# Reading an Interface One Mutation at a Time: A Minibinder on MobC

The target is MobC, a plasmid mobilization relaxosome protein from Enterobacterales; the sequence used here may be one domain of it. The binder is an 85-residue minibinder built mainly from three helices.

Target, MobC: MARPTKTESEKLTERVAFRVTLATKNEYELRLAQSGLSKSDFFRECVMTDRTEIIVPAPVTGDMRESLRLLSNIANNCNQIAHALNIANQAGLISDALVETVLSKVSALLETAKSQRK

Binder, starting design: MKSFEELLAKAMKLLSQSPANREEVVELQEDMLEQIKKFLEKIKNTKSKAKKQKLVASFGGELNKIAAKLLDSFIKKMEKKKKKS

Computed backbone of the complex, before any changes:
């Protein structure tokens, strides 16, 4: 029997293992799911082509991006609240109405944060 | 003491390197917002305009202390998760 290249390339006898970042793993899993390919077929397509990018128009559901966005929003909200109150205080403009407005905004943000729990 | 921005940058870097931790970030957000809300309620309930102005003047400093403590605790929690990978 000749040693056919197709038979050798069709055998799944080898393993590839390595650690990746969470961001890389999340991107891999998203692209894998959207491709409809097996892990082996997906890996082979990425490696065996000259250009391996698969551009798939699909929603990004990574918990990492959401977590980074939530953390950035916390920082921005804290800075904006402190800045606005300091400006008003220096101008002598602190009032019950201003405090109530800021409190209402903070309460709305808190409700939004609670709704994002599982 | 590290600035709020320095701690935030460290936390964001750790989030990019850690397992899914959305629940912990939501908890951090809630804790910070609850502390801000409590301080604002204290300001609202203070009748004296002069005392209100003093409370507002201290707000930025107290907020920075609270946020830094919460971020530092969050960072330590995330550093534990990183060591398990």
């Amino acid at each position: 029997m000749a040693r056919p290249t197709k038979t050798e390339s069709e055998k799944l006898t080898e393993r590839v293992a390595f650690r990746v970042t969470l961001a890389t793993k999340n991107e891999y899993e998203l692209r894998l799911a959207q491709s409809g390919l097996s892990k082996s077929d997906f890996f082979r397509e990425c490696v065996m082509t000259d250009r391996t990018e698969i551009i798939v128009p699909a929603p990004v559901t990574g918990d990492m991006r959401e977590s980074l966005r939530l953390l950035s929003n916390i920082a921005n909200n804290c800075n904006q609240i402190a800045h606005a109150l300091n400006i008003a205080n220096q101008a002598g403009l602190i009032s019950d109405a201003l405090v109530e407005t800021v409190l209402s905004k903070v309460s709305a943000l808190l409700e939004t944060a609670k709704s994002q729990r599982k | 003491m590290k600035s709020f921005e320095e701690l935030l940058a460290k936390a964001m870097k750790l989030l990019s390197q850690s397992p899914a931790n959305r629940e912990e970030v939501v908890e951090l957000q809630e804790d910070m917002l609850e502390q801000i809300k409590k301080f604002l309620e204290k300001i609202k309930n203070t009748k004296s305009k002069a005392k209100k102005q003093k409370l507002v003047a201290s707000f930025g400093g107290e907020l920075n202390k609270i946020a830094a403590k919460l971020l530092d605790s969050f960072i330590k929690k995330m550093e534990k998760k990183k060591k398990k990978s």

## The site

The binder sits on a largely helical surface of the target, running from D63 to R117. Much of it is greasy: L68, L70, L71, I74, I81, L85, V102, L103, V106, L109 and L110. Charged residues lie among these, with E66, D96 and E100 on the acidic side and K114 and R117 on the basic side. Asparagines such as N77, N86 and N89 offer hydrogen bonds.

In the starting design, binder helix 1 lies near L68, L71 and A75. Helix 2 runs along the site from E66 and R117 to E100, and helix 3 covers I81, L85, N89 and I94. Structures and outcomes alike are computed, not measured, so experiments might tell a different story.

Each design below changes the running best, which at first is the starting design. Try to guess each answer before reading it.

## E27Q + L33G + K37Y

Is the binding of the binder to the target lower or higher after E27Q + L33G + K37Y, all on helix 2?

Lower, by prediction, and the running best stays as it was. L33 packs on the target's L109 and L110, while E27 and K37 make only marginal contacts. The model finds no reliable pose for the variant, so its new contacts cannot be read. Glycine has no side chain to fill leucine's place, which may contribute, but the three mutations are not separated.

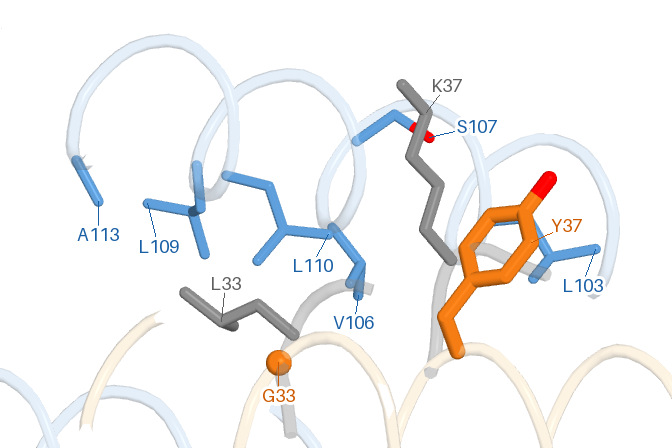
Close-up of K37Y and L33G, with the old side chains in gray, the new ones in orange and target residues, including L103, V106, L109 and L110, in blue. Only one of the repeated predictions is pictured each time, with dashes for its possible hydrogen bonds; a bond that most other predictions lack is treated as absent in the text.

## E23M + I36L + A57S

What consequence does E23M + I36L + A57S have for the binding of the binder to the target?

None to speak of; predicted binding is about unchanged, and the mutations are not kept. On helix 2, M23 now packs on the target's R117, which E23 only grazed, and L36 keeps I36's contacts with I81 and V106. On helix 3, residue 57 stays at the margin near N89. R22 loses its hydrogen bond to the backbone of Q116. Isoleucine and leucine are similar in size and greasiness, which probably explains why the contacts at 36 survive.

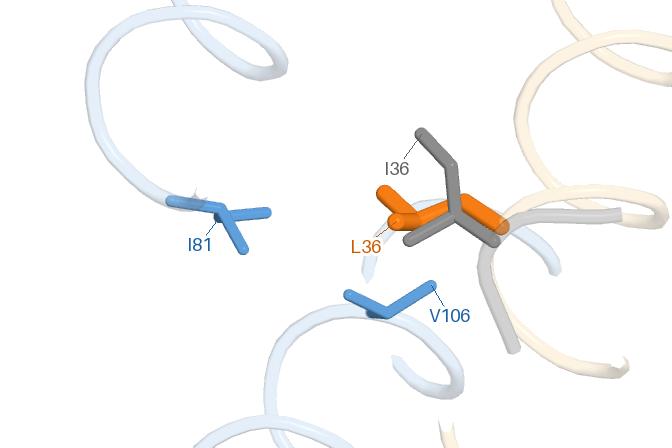
Close-up of I36L beside I81 and V106 of the target, with the old binder laid onto the new pose.

## E23D + V26I

Is the E23D + V26I variant a poorer binder of the target than the running best?

No, it is predicted to be a better binder, and both mutations are carried forward. V26, on helix 2, packs on the target's R117; I26 keeps that contact and adds L70 and Q116. D23 is a marginal neighbor of K118, much as E23 was of R117. Isoleucine's extra carbon plausibly helps it reach more of the surface, though the pair was tried only together.

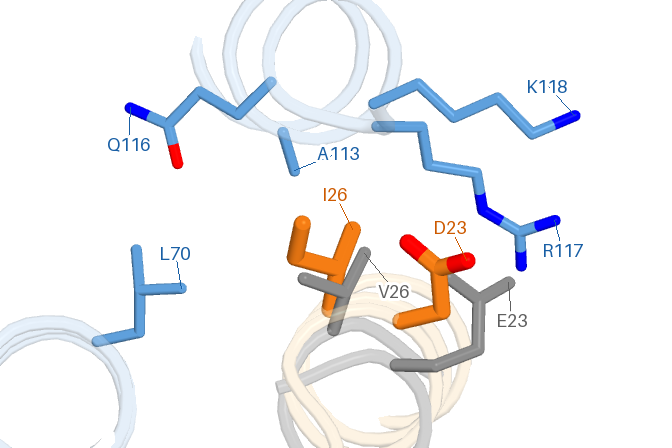
Close-up of V26I and E23D, with L70, Q116, R117 and K118 among the target residues drawn.

## N21D + L71I

In what direction, if any, would N21D + L71I move binding to the target?

No clear direction; predicted binding stays about where it was, and the running best is kept. N21, in the loop before helix 2, only grazes the target's S67, and D21 has no steady contact. The binder's L71, on helix 3, goes from a marginal touch on the target's own L71 to none. Elsewhere, V25 loses L71 and Q29 loses A113. With so little contact at either position beforehand, there was probably little to lose.

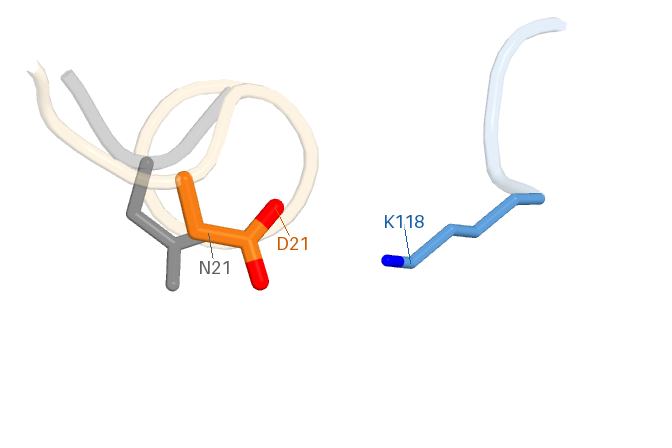
Close-up of N21D, with K118 of the target drawn.

## L40N + F59L

Does L40N + F59L leave the binding affinity of the binder intact?

No, predicted affinity drops, and by a large margin; neither mutation is kept. L40, on helix 2, packs on the target's V102, L103 and V106. F59, on helix 3, packs on I81, A82 and L85. The variant's pose is too uncertain to show what replaces these contacts. Polar asparagine is a likely poor match for the greasy trio around position 40, but the share owed to F59L is unknown.

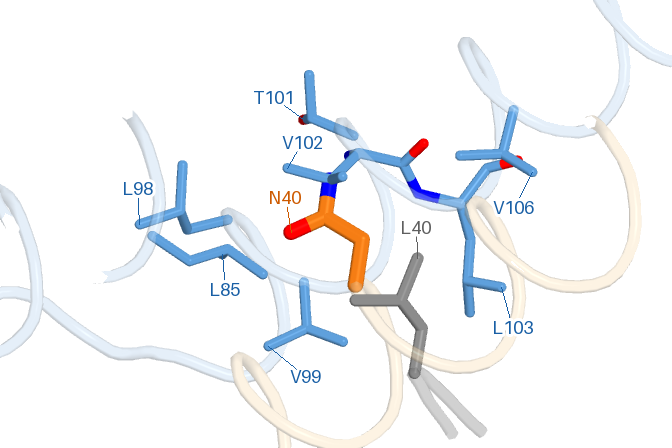
Close-up of L40N, with the variant laid onto the earlier design's pose and V102, L103 and V106 among the target residues drawn.

## S3T

State how the S3T substitution alters the interaction between the binder and the target.

It leaves the predicted interaction essentially unaltered, and S3 stays. This residue lies in the loop at the start of the binder and has no steady contact with the target, either as serine or as threonine. A small change away from the interface would be expected to matter little.

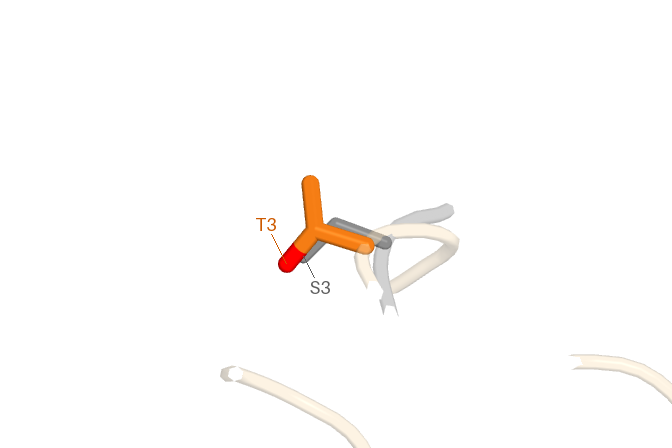
Close-up of S3T, where no target residue is close enough to be drawn.

## P19I + K52D

Is the binding of the binder to the target lower or higher after P19I + K52D?

Lower, by prediction, so both original residues stay. K52, on helix 3, packs on the target's I94 and forms a salt bridge with D96; D52 has no steady contact. Residue 19, in the loop before helix 2, touches nothing steadily before or after. New backbone hydrogen bonds from V56 to N89 and from G60 to N86 appear, while Q53 loses its own to N89. The likely problem is charge: aspartate cannot pair with D96 as lysine does.

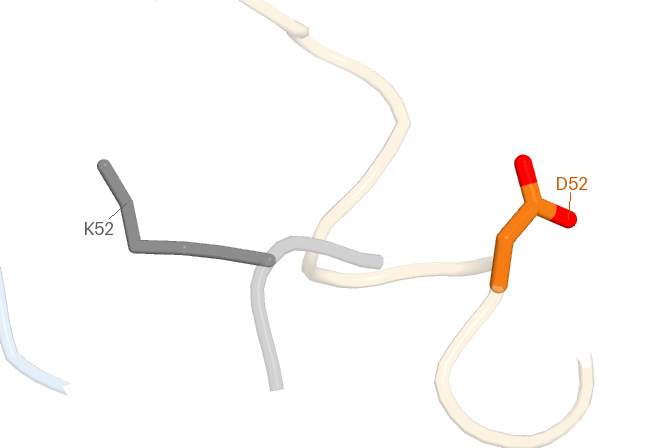
Close-up of K52D, with the old binder laid onto the new pose and no target residue close enough to be drawn.

## S18R + E34Q

What consequence does S18R + E34Q have for the binding of the binder to the target?

None that stands out; predicted binding is about the same, and the mutations are dropped. In the loop before helix 2, R18 stays as marginal to the target's M64 as S18 was. On helix 2, E34 packs on L110, and Q34 only brushes it. In the running best, E34 has no salt bridge to the target, which may be why losing its charge costs little.

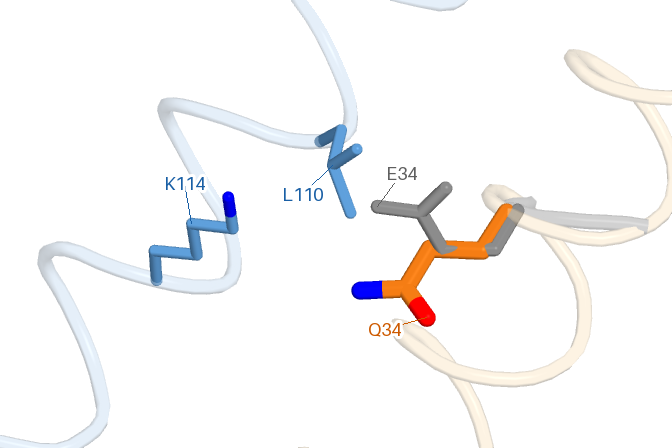
Close-up of E34Q, with L110 and K114 of the target drawn.

## A20T + N21A + E30D

Is the A20T + N21A + E30D variant a poorer binder of the target than the running best?

Yes, a poorer binder by prediction, and none of the three is kept. In the loop before helix 2, A20 packs on the target's D63 but T20 only grazes it, while residue 21 remains marginal. On helix 2, D30 keeps E30's salt bridge with R117 and its packing on L110, but loses K114. Aspartate's shorter side chain may account for that lost contact; which mutation drives the overall result is unresolved.

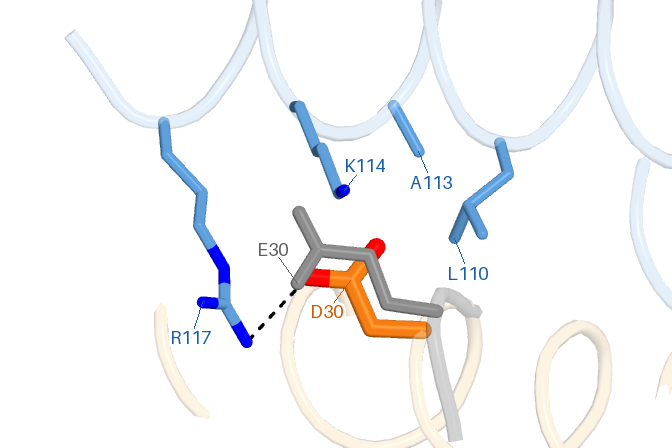
Close-up of E30D, with L110, A113, K114 and R117 of the target drawn.

## L33Y

In what direction, if any, would L33Y move binding to the target?

Upward, the model predicts, and Y33 is carried forward. On helix 2, L33 packs on the target's L109 and L110. Y33 keeps both and adds a hydrogen bond to N77. Nearby, E34 loses its packing on L110, and M12 trades S72 for L71. Tyrosine combines a greasy ring with a polar hydroxyl, which plausibly suits a spot where leucines sit beside an asparagine.

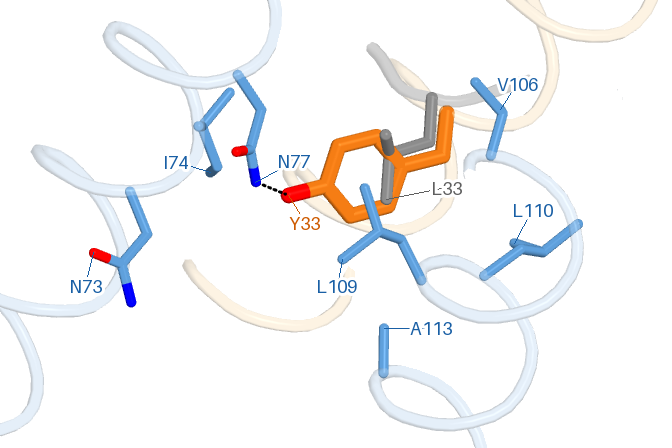
Close-up of L33Y, with N77, L109 and L110 among the target residues drawn.

## A20P + Q29A

Does A20P + Q29A leave the binding affinity of the binder intact?

No, predicted affinity actually increases, and both mutations join the running best. A20, in the loop before helix 2, has no steady contact in the current pose; P20 packs on the target's S67 and L71 and makes a backbone hydrogen bond to S67. On helix 2, A29 keeps Q29's packing on I74 but gives up A113. Helix 1 loosens, as F4 and L8 lose their contacts with A75, and L8 also loses L71. The new loop contacts may outweigh those losses, but the pair was not split.

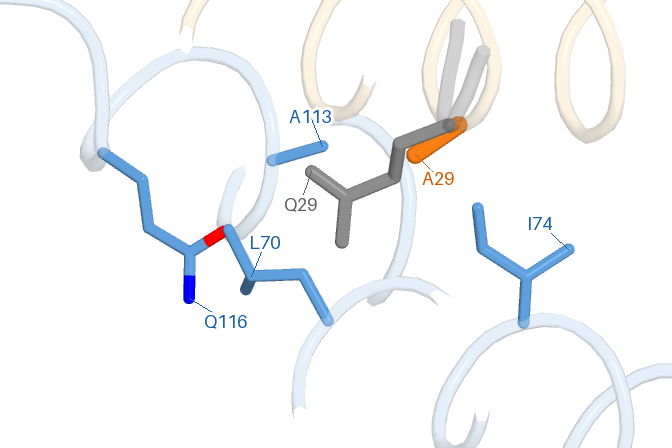
Close-up of Q29A, with L70, I74, A113 and Q116 of the target drawn.

## R22I + L63Y + L71R

State how the R22I + L63Y + L71R substitution alters the interaction between the binder and the target.

The predicted interaction is greatly diminished, and all three mutations are rejected. R22, on helix 2, forms a salt bridge with the target's E66 and a hydrogen bond to the backbone of Q116. On helix 3, L63 packs on C78, I81 and A82, and L71 packs on A75. No trustworthy pose emerges for the variant. A charged arginine in place of greasy L71 may be part of the trouble, but the blame cannot be divided.

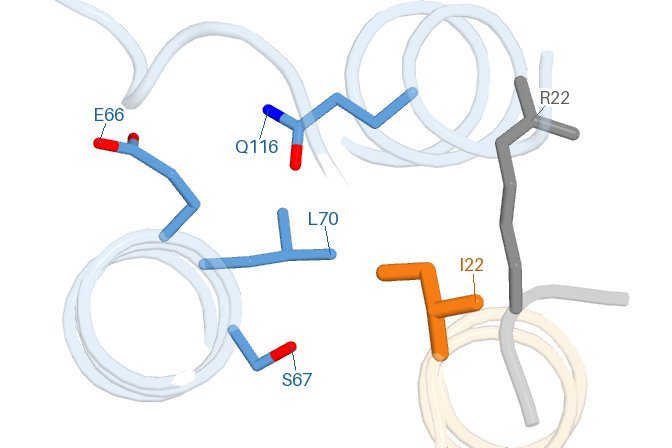
Close-up of R22I, with E66, S67, L70 and Q116 of the target drawn.

## E41F

Is the binding of the binder to the target lower or higher after E41F?

Neither; it is predicted to be essentially the same, and E41 stays. On helix 2, glutamate and phenylalanine both pack on the target's L103 and on nothing else. L40 gains V99, while M32 loses C78. The larger aromatic ring finds no additional partner, which fits the flat result.

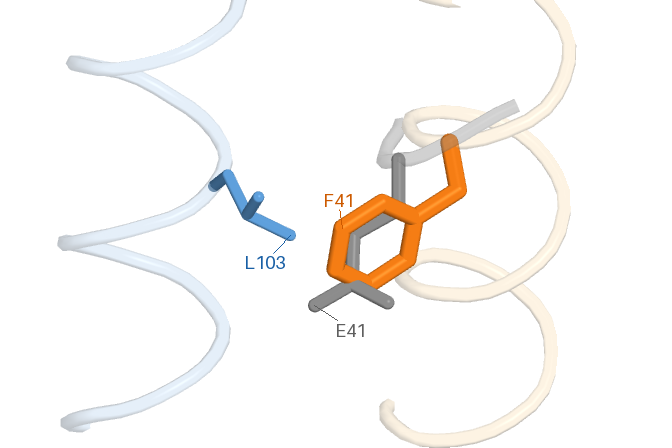
Close-up of E41F, with L103 of the target drawn.

## Y33E + K82Q

What consequence does Y33E + K82Q have for the binding of the binder to the target?

Binding becomes much weaker in the prediction, so Y33 and K82 remain. Y33, on helix 2, packs on the target's N77, L109 and L110 and hydrogen-bonds to N77. K82, near the end of helix 3, has no steady contact. The variant's pose cannot be trusted in detail. A charged glutamate is probably a poor substitute for an aromatic ring against two leucines.

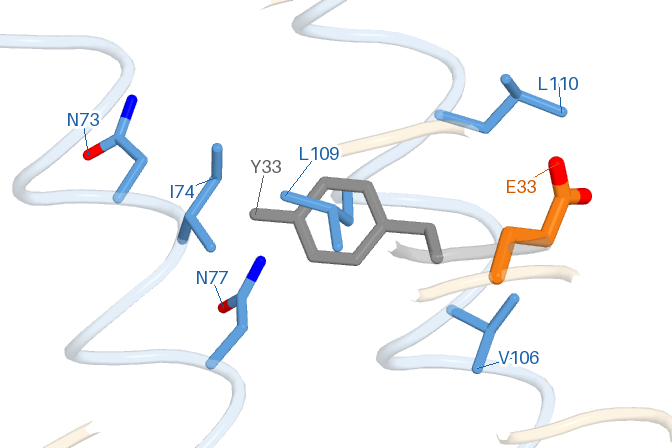
Close-up of Y33E, with N77, L109 and L110 among the target residues drawn.

## L15I + M78I

Is the L15I + M78I variant a poorer binder of the target than the running best?

No, it is predicted to be a roughly equivalent binder, and the running best stands. On helix 1, L15 packs on the target's L71, whereas I15 only skims it. On helix 3, M78 has a marginal contact with L68 that I78 lacks. Both replacements stay greasy, which may soften the effect of these small losses.

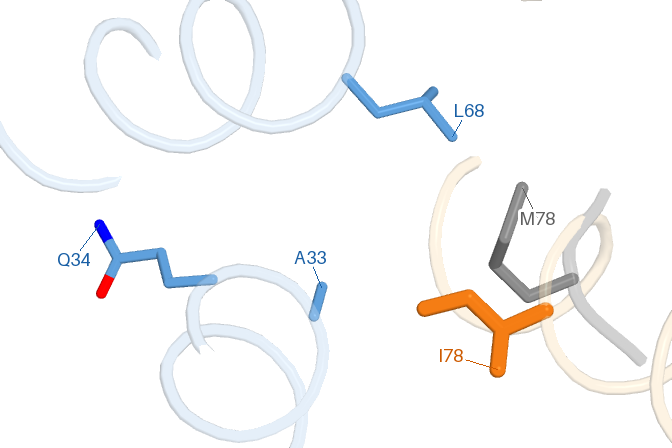
Close-up of M78I, with A33, Q34 and L68 of the target drawn.

## R22K + M32I

In what direction, if any, would R22K + M32I move binding to the target?

No clear direction; predicted binding holds about level, and neither mutation is kept. On helix 2, K22 still packs on the target's E66 but lacks R22's salt bridge there and its hydrogen bond to the backbone of Q116. Its own backbone now hydrogen-bonds to S67. I32 touches I74 and C78 more lightly than M32 did. Small gains and losses elsewhere offer no single explanation for the balance.

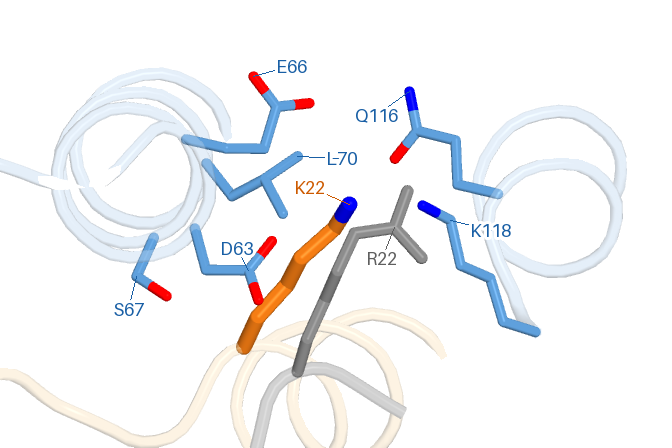
Close-up of R22K, with E66, S67 and Q116 among the target residues drawn.

## R22L + K44R + N64S

Does R22L + K44R + N64S leave the binding affinity of the binder intact?

No, predicted affinity increases, and all three mutations are carried forward. On helix 2, L22 gives up R22's salt bridge and hydrogen bond but packs on the target's E66 and S67. R44 keeps K44's salt bridge with E100 and now packs on L103. On helix 3, S64 hydrogen-bonds to N86, which N64 only approached. Y33 also gains I74. Lysine and arginine are both positively charged, which fits the surviving bridge to E100; the gain itself cannot be assigned to one mutation.

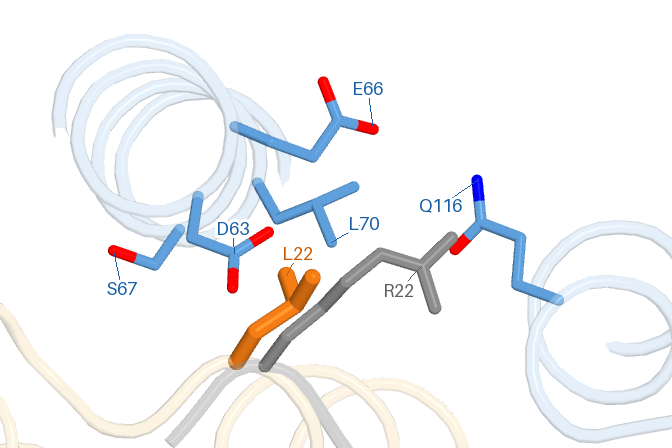
Close-up of R22L, with E66, S67, L70 and Q116 among the target residues drawn.

## The overall best

The last design is the overall best, predicted to bind far better than the starting design. It carries A20P, R22L, E23D, V26I, Q29A, L33Y, K44R and N64S.

Final binder: MKSFEELLAKAMKLLSQSPPNLDEVIELAEDMYEQIKKFLEKIRNTKSKAKKQKLVASFGGELSKIAAKLLDSFIKKMEKKKKKS

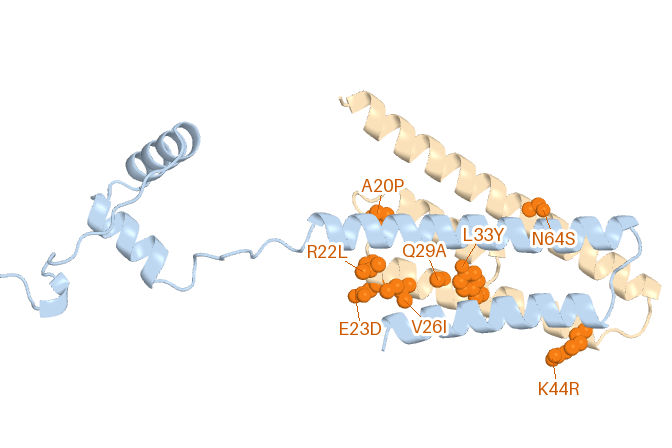
The whole final complex, with the target in pale blue, the binder in pale orange and the side chains that differ from the start shown as orange spheres.

## What this target wants from a binder

The predictions favor a greasy helix 2 with polar groups at chosen points. Position 33 gives the clearest lesson: tyrosine, tested alone, improves on leucine by packing on L109 and L110 while hydrogen-bonding to N77. Glycine and glutamate there both appear in losing combinations. At position 40, leucine suits V102, L103 and V106; asparagine is best avoided, though it was tried only alongside F59L. Isoleucine at 26 is favored beside L70, Q116 and R117, with the caveat that it arrived with E23D.

Charges should match their partners. Favor a positive residue at 52 to face D96, and lysine or arginine at 44 to face E100. Glutamate at 30 pairs with R117 and also reaches K114; the shorter aspartate came with a loss, but in a group of three. At 22 a charge seems dispensable: leucine belongs to the best design, while isoleucine appeared only in a failed trio.

On helix 3, the predictions favor keeping greasy residues at 59, 63 and 71, avoiding arginine at 71, and considering serine at 64 for N86. Proline at 20 is promising for its contacts with S67 and L71. Positions 3 and 41 tolerated the single mutations tried there, so they look like poor places to seek large gains.